# Editing an antibody Fv against a helix-turn-helix protein

The target is a helix-turn-helix protein from Acidaminococcaceae, possibly one domain of a longer chain. The site spans helices and adjoining loops, with a leucine amid polar and charged residues.

Target sequence: MDILEKECRRIGLNIMFRRKELQMTQETLASLSGVSRSRISDIERGREVFKISSLMLIAEALQIDYRELLK

Starting Fv: VH: QVQLVETGGGLVQPGGSLRLSCEASEITLNSYFMTWVRQAPGKGLEWVSLIYPSGNTHLSDSLKGRFTVSRDNSKNTMNLEMNSLRAGDTAVYYCARLSVKKGGSFDVWGQGTTVTVSS VL: AIQLTQSPSSLSASVGDRVTITCQATHDIGSSLNWYQQKPGKAPKLLIYDASNLQTGVPSRFSGSGFGTTFTFTISSLQPEDIATYFCHQMENRTWIFGPGTKVEIK

Co-folded model of the target and the binder:
Amino acid sequence: MDILEKECRRIGLNIMFRRKELQMTQETLASLSGVSRSRISDIERGREVFKISSLMLIAEALQIDYRELLK
Amino acid sequence: QVQLVETGGGLVQPGGSLRLSCEASEITLNSYFMTWVRQAPGKGLEWVSLIYPSGNTHLSDSLKGRFTVSRDNSKNTMNLEMNSLRAGDTAVYYCARLSVKKGGSFDVWGQGTTVTVSS
Amino acid sequence: AIQLTQSPSSLSASVGDRVTITCQATHDIGSSLNWYQQKPGKAPKLLIYDASNLQTGVPSRFSGSGFGTTFTFTISSLQPEDIATYFCHQMENRTWIFGPGTKVEIK
């Protein structure tokens, strides 16, 4: 598994765990972030390389610093 | 019991300015997404703005440049600064709390404050 | 951009009647639709969230259903205190959209 696949999977899991901690649906996260629900699903599953701007919008909706999602 | 109370409404002339405040009890505003919603007389509900827990804001496209939303954490208040007011801004202005657990619905509302823009 | 329509725009029914209101979205929104009651001169009150979930303290005669583009709000047995305007509500792309409302009156 290359570094890109490994990192996207890890970040996607961090997003999913935080979203579930807040009891938020993918639809709600999409609506609050302005990132489409299909892209949220792909990002959480590690299937998509995403822009830093998308991560920042997602982090805002998740009420967390985007750098915490990178850990 | 969570309560939201709006103040600052009144009569203002076209081109004037007005500042609304929303004070919360029993909750800390900076833990929630907070919103302004308005309702013109006899009309439906229109979303105005959102403030994130982070303090970042998002306004309705039609109101950008004229309205600004902010939060004062020390007073536990959210504010709406309205400038260049027009007759079309006449409405009851509500503050509300957005619930991320309830589909982004507005689960707590204030009773509203009335803004009238008239010569 | 999403738009919401409601039907009927108004209705008049007797106490004890079943009342049904429909909300239509211009594209598939899954279950992301909420319902509010607004009595004359009062603030809106959340009744139903995510299409079918009853908000705490709301009487069980209120219910909602639907998925995709068509949503239904039902009052199983209309009571005098249910005189109000009912709004559907949806969020998309950090924009909140309300339906135009349905006014419910007693005959």

HC and LC denote the binder's heavy and light chains, each numbered sequentially. All structures, and all verdicts on whether an edit helps or harms binding, are computed rather than measured.

Initially, HC F33, HC L98, LC M91, LC R94 and LC W96 surround target L32, while CDR-H2 faces target E60 and Q63.

## The heavy-chain loops

The first variant changes HC Y to Q at position 52, P to E at 53, N to S at 56 and K to V at 101. It ranks far worse. Originally, HC Y52 hydrogen-bonds to the target L32 backbone, and the other three meet target Q63, E60 and Q23, respectively. The variant cannot be placed reliably, so its contacts are unknown.

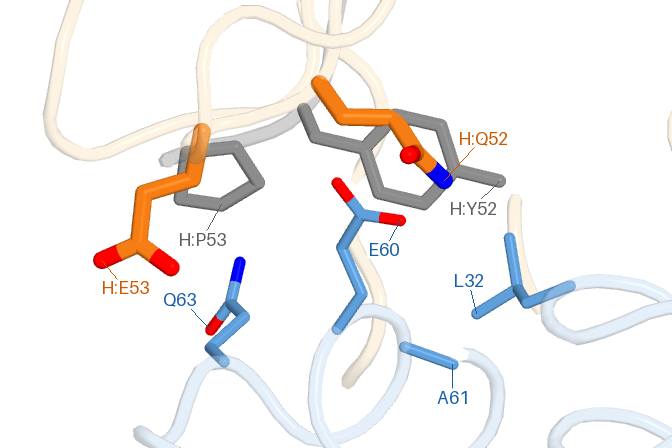
HC Y to Q at 52 and P to E at 53 near target L32, E60 and Q63, with old side chains gray, new ones orange and target residues blue. Only one of the repeated predictions is pictured each time, with dashes for its possible hydrogen bonds; the text follows the consensus of the predictions, so the two can differ.

With HC S to R at position 54, the modelled interface improves. The CDR-H2 serine hydrogen-bonds to target E60. Arginine forms salt bridges with target E60 and D65 and lies against Q63 and I64, so its length and positive charge seem to suit this acidic patch. This becomes the working design.

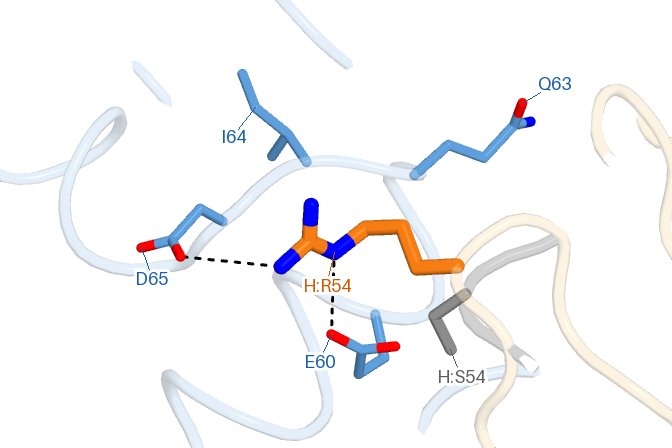
HC S to R at 54 with target E60, Q63, I64 and D65.

Pairing HC S to G at position 31 with G to H at 103 leaves the ranking about level. HC 31 only grazes target Q63 either way, while the CDR-H3 histidine exchanges a faint contact with target T28 for packing against T25. That contact brings no evident gain, and neither edit is kept.

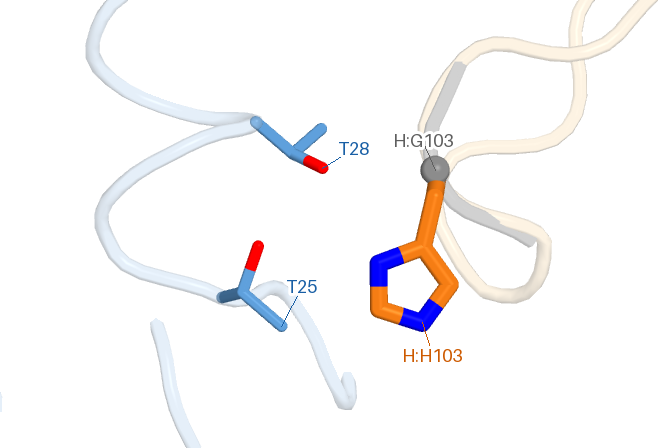
HC G to H at 103 beside target T25 and T28.

Next come HC F to W at position 33 and Y to R at 52. The modelled interface deteriorates sharply, leaving no dependable placement. HC F33 normally rests against target L32, A61 and Q63, with HC Y52 nearby. A larger ring or a new charge could disturb this packing, but the variant cannot separate them.

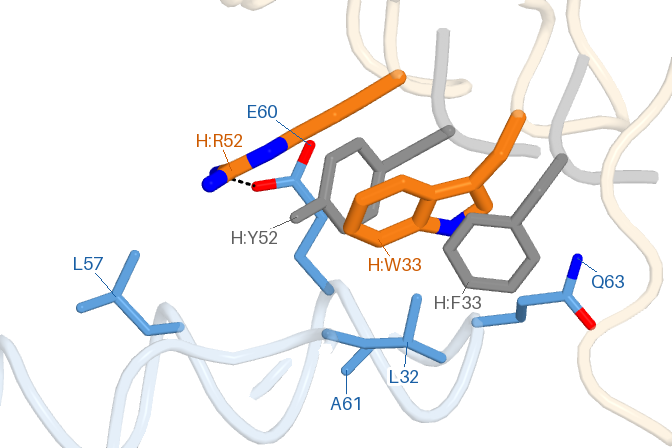
HC F to W at 33 and Y to R at 52 around target L32, E60, A61 and Q63.

## CDR-L3 and CDR-H2

Changing LC M to S at position 91 and R to T at 94 ranks far worse. Both original CDR-L3 residues make backbone hydrogen bonds to target S31 and pack against target L32. Short polar side chains may cover that leucine poorly, although the predicted complex is too uncertain to confirm this.

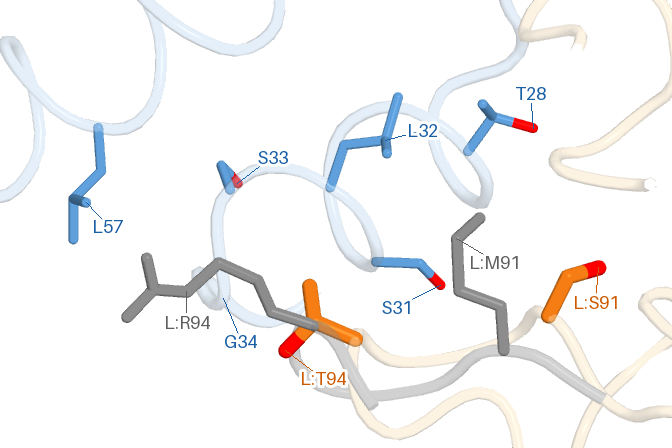
LC M to S at 91 and R to T at 94, overlaid on the earlier pose, near target S31, L32 and S33.

Alone, LC M to L at position 91 makes little difference to the ranking. Leucine preserves the backbone bond to target S31 and the packing on S31 and L32. Contact with target T28 disappears, as does that between LC W96 and target L32, suggesting both are dispensable. The working design keeps methionine.

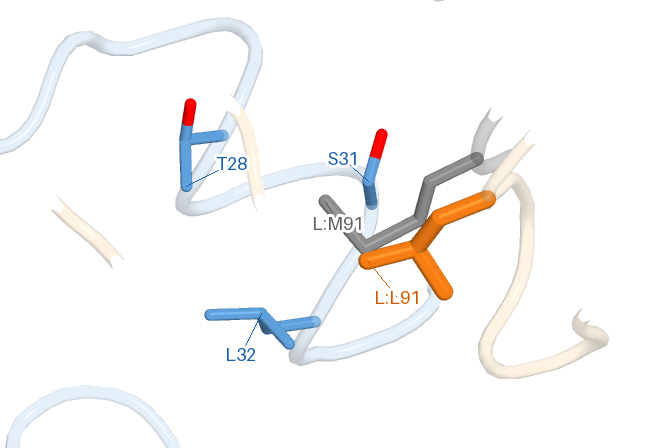
LC M to L at 91 with target T28, S31 and L32.

Another variant combines HC Y to D at position 52, R to K at 54 and N to T at 56 with LC R to P at 94. It ranks far worse and has no trustworthy pose. Aspartate may repel target E60, which the tyrosine packs against, and proline could distort the backbone that bonds to target S31. Neither explanation is isolated.

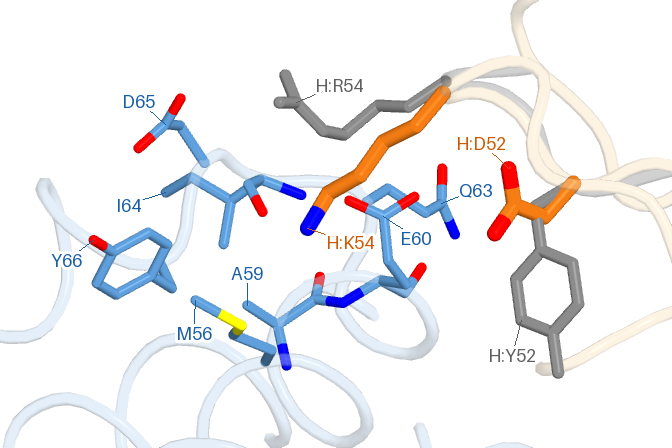
HC R to K at 54 and Y to D at 52, superimposed on the earlier pose, near target E60, Q63 and D65.

When HC P to T at position 53 and K to H at 101 join LC I to Y at 29 and M to W at 91, the modelled interface deteriorates greatly. The original HC residues touch target Q63 and Q23, and LC I29 brushes target E27. Tryptophan might crowd the space methionine fills against target L32, but the new contacts cannot be established.

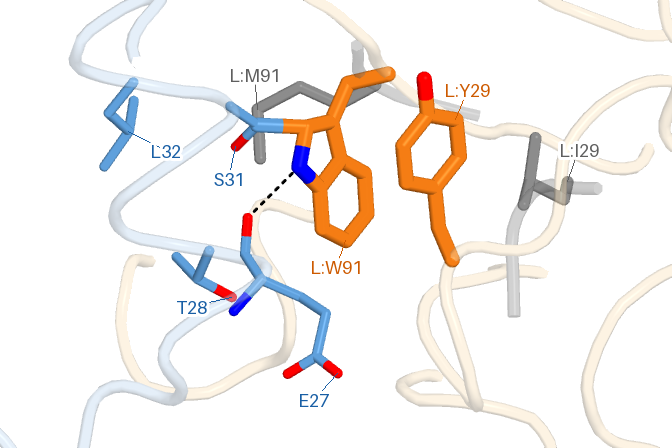
LC M to W at 91 and I to Y at 29 near target E27, T28, S31 and L32.

The CDR-H2 pair HC P to L at position 53 and R to N at 54 ranks far worse. Leucine still meets target Q63. Asparagine hydrogen-bonds to target E60 but gives up the salt bridges and the reach to target D65, while LC R94 gains contact with target G34. Losing arginine is a plausible cause, though removing proline may also loosen the loop.

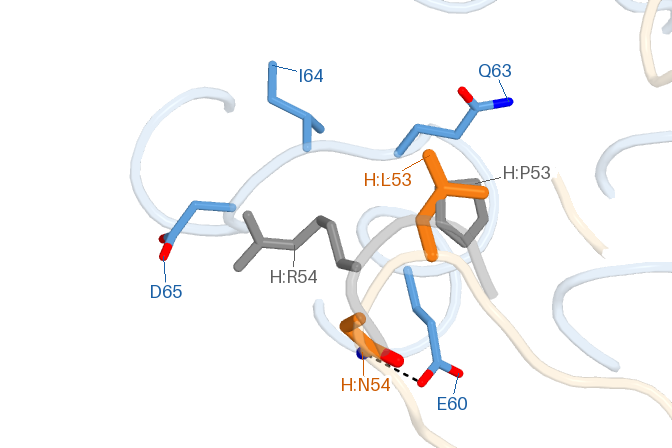
HC P to L at 53 and R to N at 54 beside target E60, Q63 and D65.

## The rim and the hydrophobic centre

With HC S to K at position 31 and LC G to R at 30, the design ranks better. The lysine, like serine, only skims target Q63. In CDR-L1, arginine turns a marginal contact with target E27 into packing and a salt bridge, despite lying against the similarly charged target R37. That bridge is the likeliest explanation, though neither edit is tested alone. Both enter the working design.

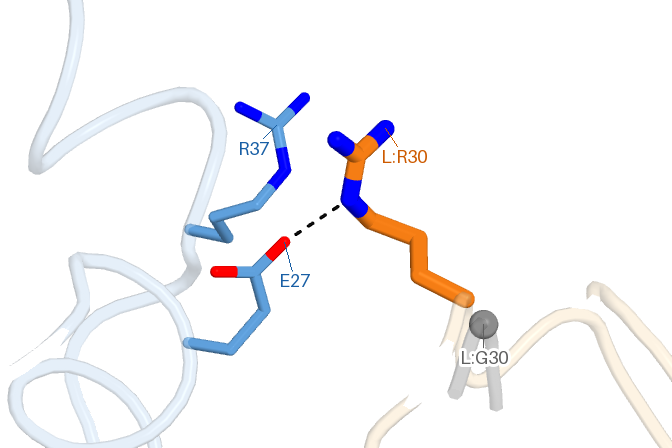
LC G to R at 30 with target E27 and R37.

Combining LC M to L at position 91 with W to D at 96 leaves the modelled interface about as good as before. Leucine holds target S31 and L32, whereas aspartate loses tryptophan's contact with L32 and finds no lasting replacement. The tryptophan therefore appears to contribute little here. Neither edit is retained.

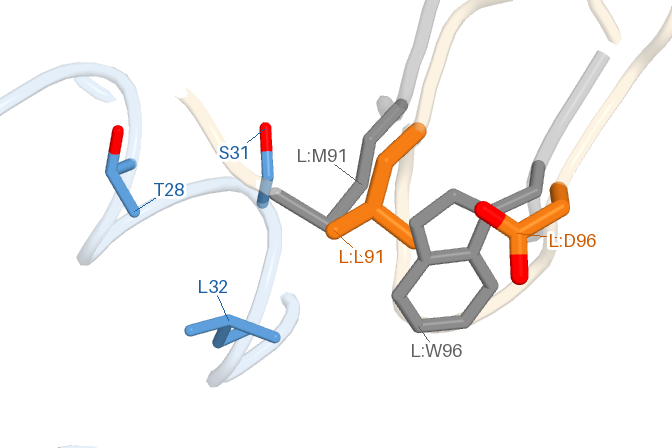
LC M to L at 91 and W to D at 96 near target T28, S31 and L32.

HC F to L at position 106, together with LC M to L at 91, ranks about the same. HC 106, in CDR-H3, has no persistent target contact in either form, and LC L91 again keeps target S31 and L32 while releasing T28. The working design is unchanged.

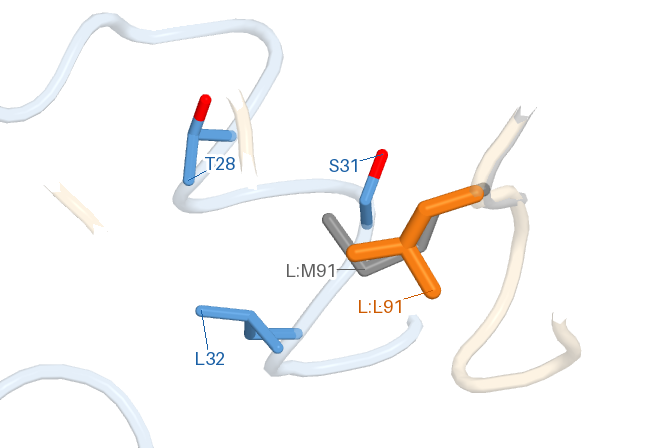
LC M to L at 91 facing target T28, S31 and L32.

In CDR-H1, HC K to E at position 31 and F to Y at 33 make the modelled interface deteriorate markedly. HC 31 still hardly reaches target Q63. Tyrosine keeps phenylalanine's packing and adds a hydrogen bond to the target A61 backbone. Elsewhere, however, HC R54 loses its salt bridge to target E60, HC Y52 leaves target A61, and LC M91 leaves target T28. The hydroxyl may shift the fit, or glutamate may be unfavorable near the acidic patch. An added hydrogen bond has to be weighed against what its neighbours lose.

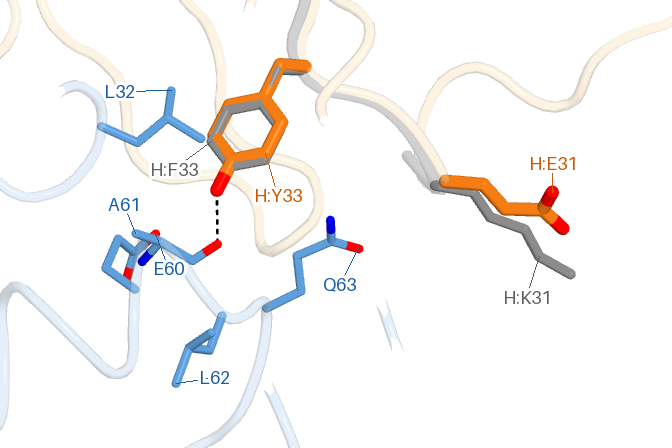
HC F to Y at 33 and K to E at 31 near target L32, E60, A61 and Q63.

A variant carrying HC L to S at position 29, R to D at 54 and N to S at 56, plus LC M to K at 91, ranks far worse. Its placement is unresolved. HC L29 and N56 have little or no target contact beforehand. Likelier culprits are the aspartate, which would face acidic target E60 and D65, and the lysine, which would bring charge against target L32.

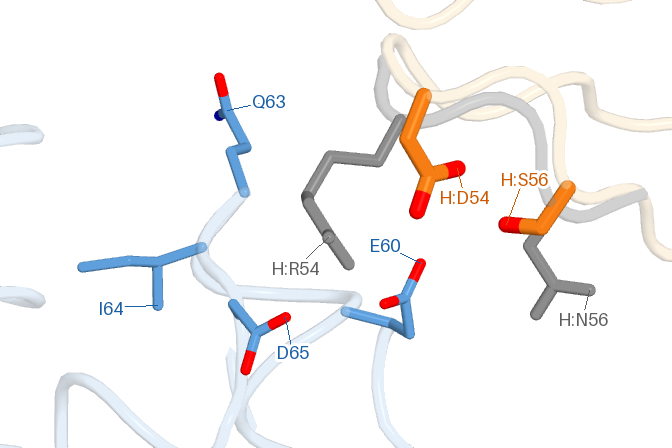
HC R to D at 54 and N to S at 56, laid over the earlier pose, near target E60 and D65.

With HC L to I at position 29 and F to L at 106, plus LC M to L at 91 and T to R at 95, the modelled interface improves. LC L91 keeps its contacts with target S31 and L32, and the other positions make no stable target contact before or after, so contacts do not explain the gain. The edits at HC 106 and LC 91 are neutral as a pair, which points to HC I29, LC R95 or the combination. All four are kept.

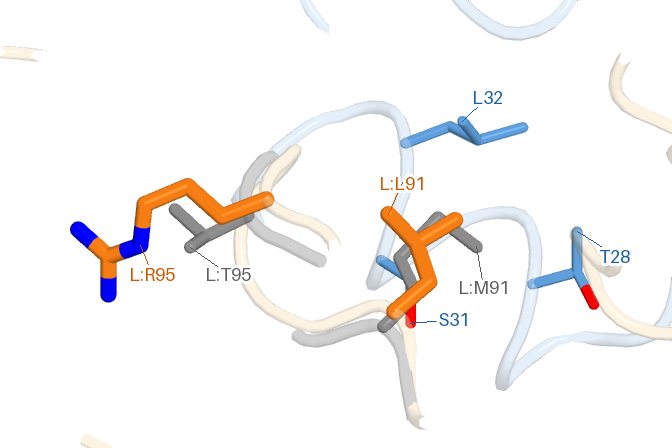
LC M to L at 91 and T to R at 95 with target T28, S31 and L32.

## The whole interface

That variant is the best overall, ranking far better than the start with a confidently predicted interface. It carries HC I29, K31, R54 and L106, and LC R30, L91 and R95.

Final Fv: VH: QVQLVETGGGLVQPGGSLRLSCEASEITINKYFMTWVRQAPGKGLEWVSLIYPRGNTHLSDSLKGRFTVSRDNSKNTMNLEMNSLRAGDTAVYYCARLSVKKGGSLDVWGQGTTVTVSS VL: AIQLTQSPSSLSASVGDRVTITCQATHDIRSSLNWYQQKPGKAPKLLIYDASNLQTGVPSRFSGSGFGTTFTFTISSLQPEDIATYFCHQLENRRWIFGPGTKVEIK

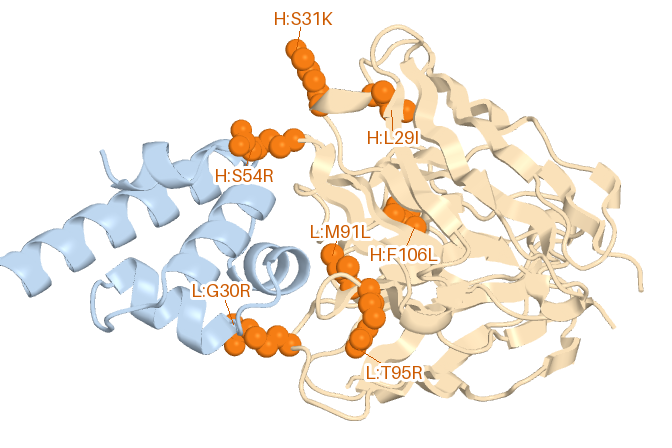
The final complex, with the target pale blue, the binder pale orange and side chains that differ from the start as orange spheres.

The predictions favor hydrophobic cover over target L32, supplied by HC F33, HC L98 and methionine or leucine at LC 91. Around it, HC Y52 bonds to the target L32 backbone, and LC 91 and R94 make backbone bonds to target S31. At the edges, they favor long, positive side chains: HC R54 for target E60 and D65, the only gain traced to a single edit, and probably LC R30 for target E27.

They argue against replacing HC F33, Y52, P53 or R54 or LC R94, and against small polar, charged or bulky aromatic residues at LC 91. These cautions all come from combined edits, so the cost of each individual change remains uncertain.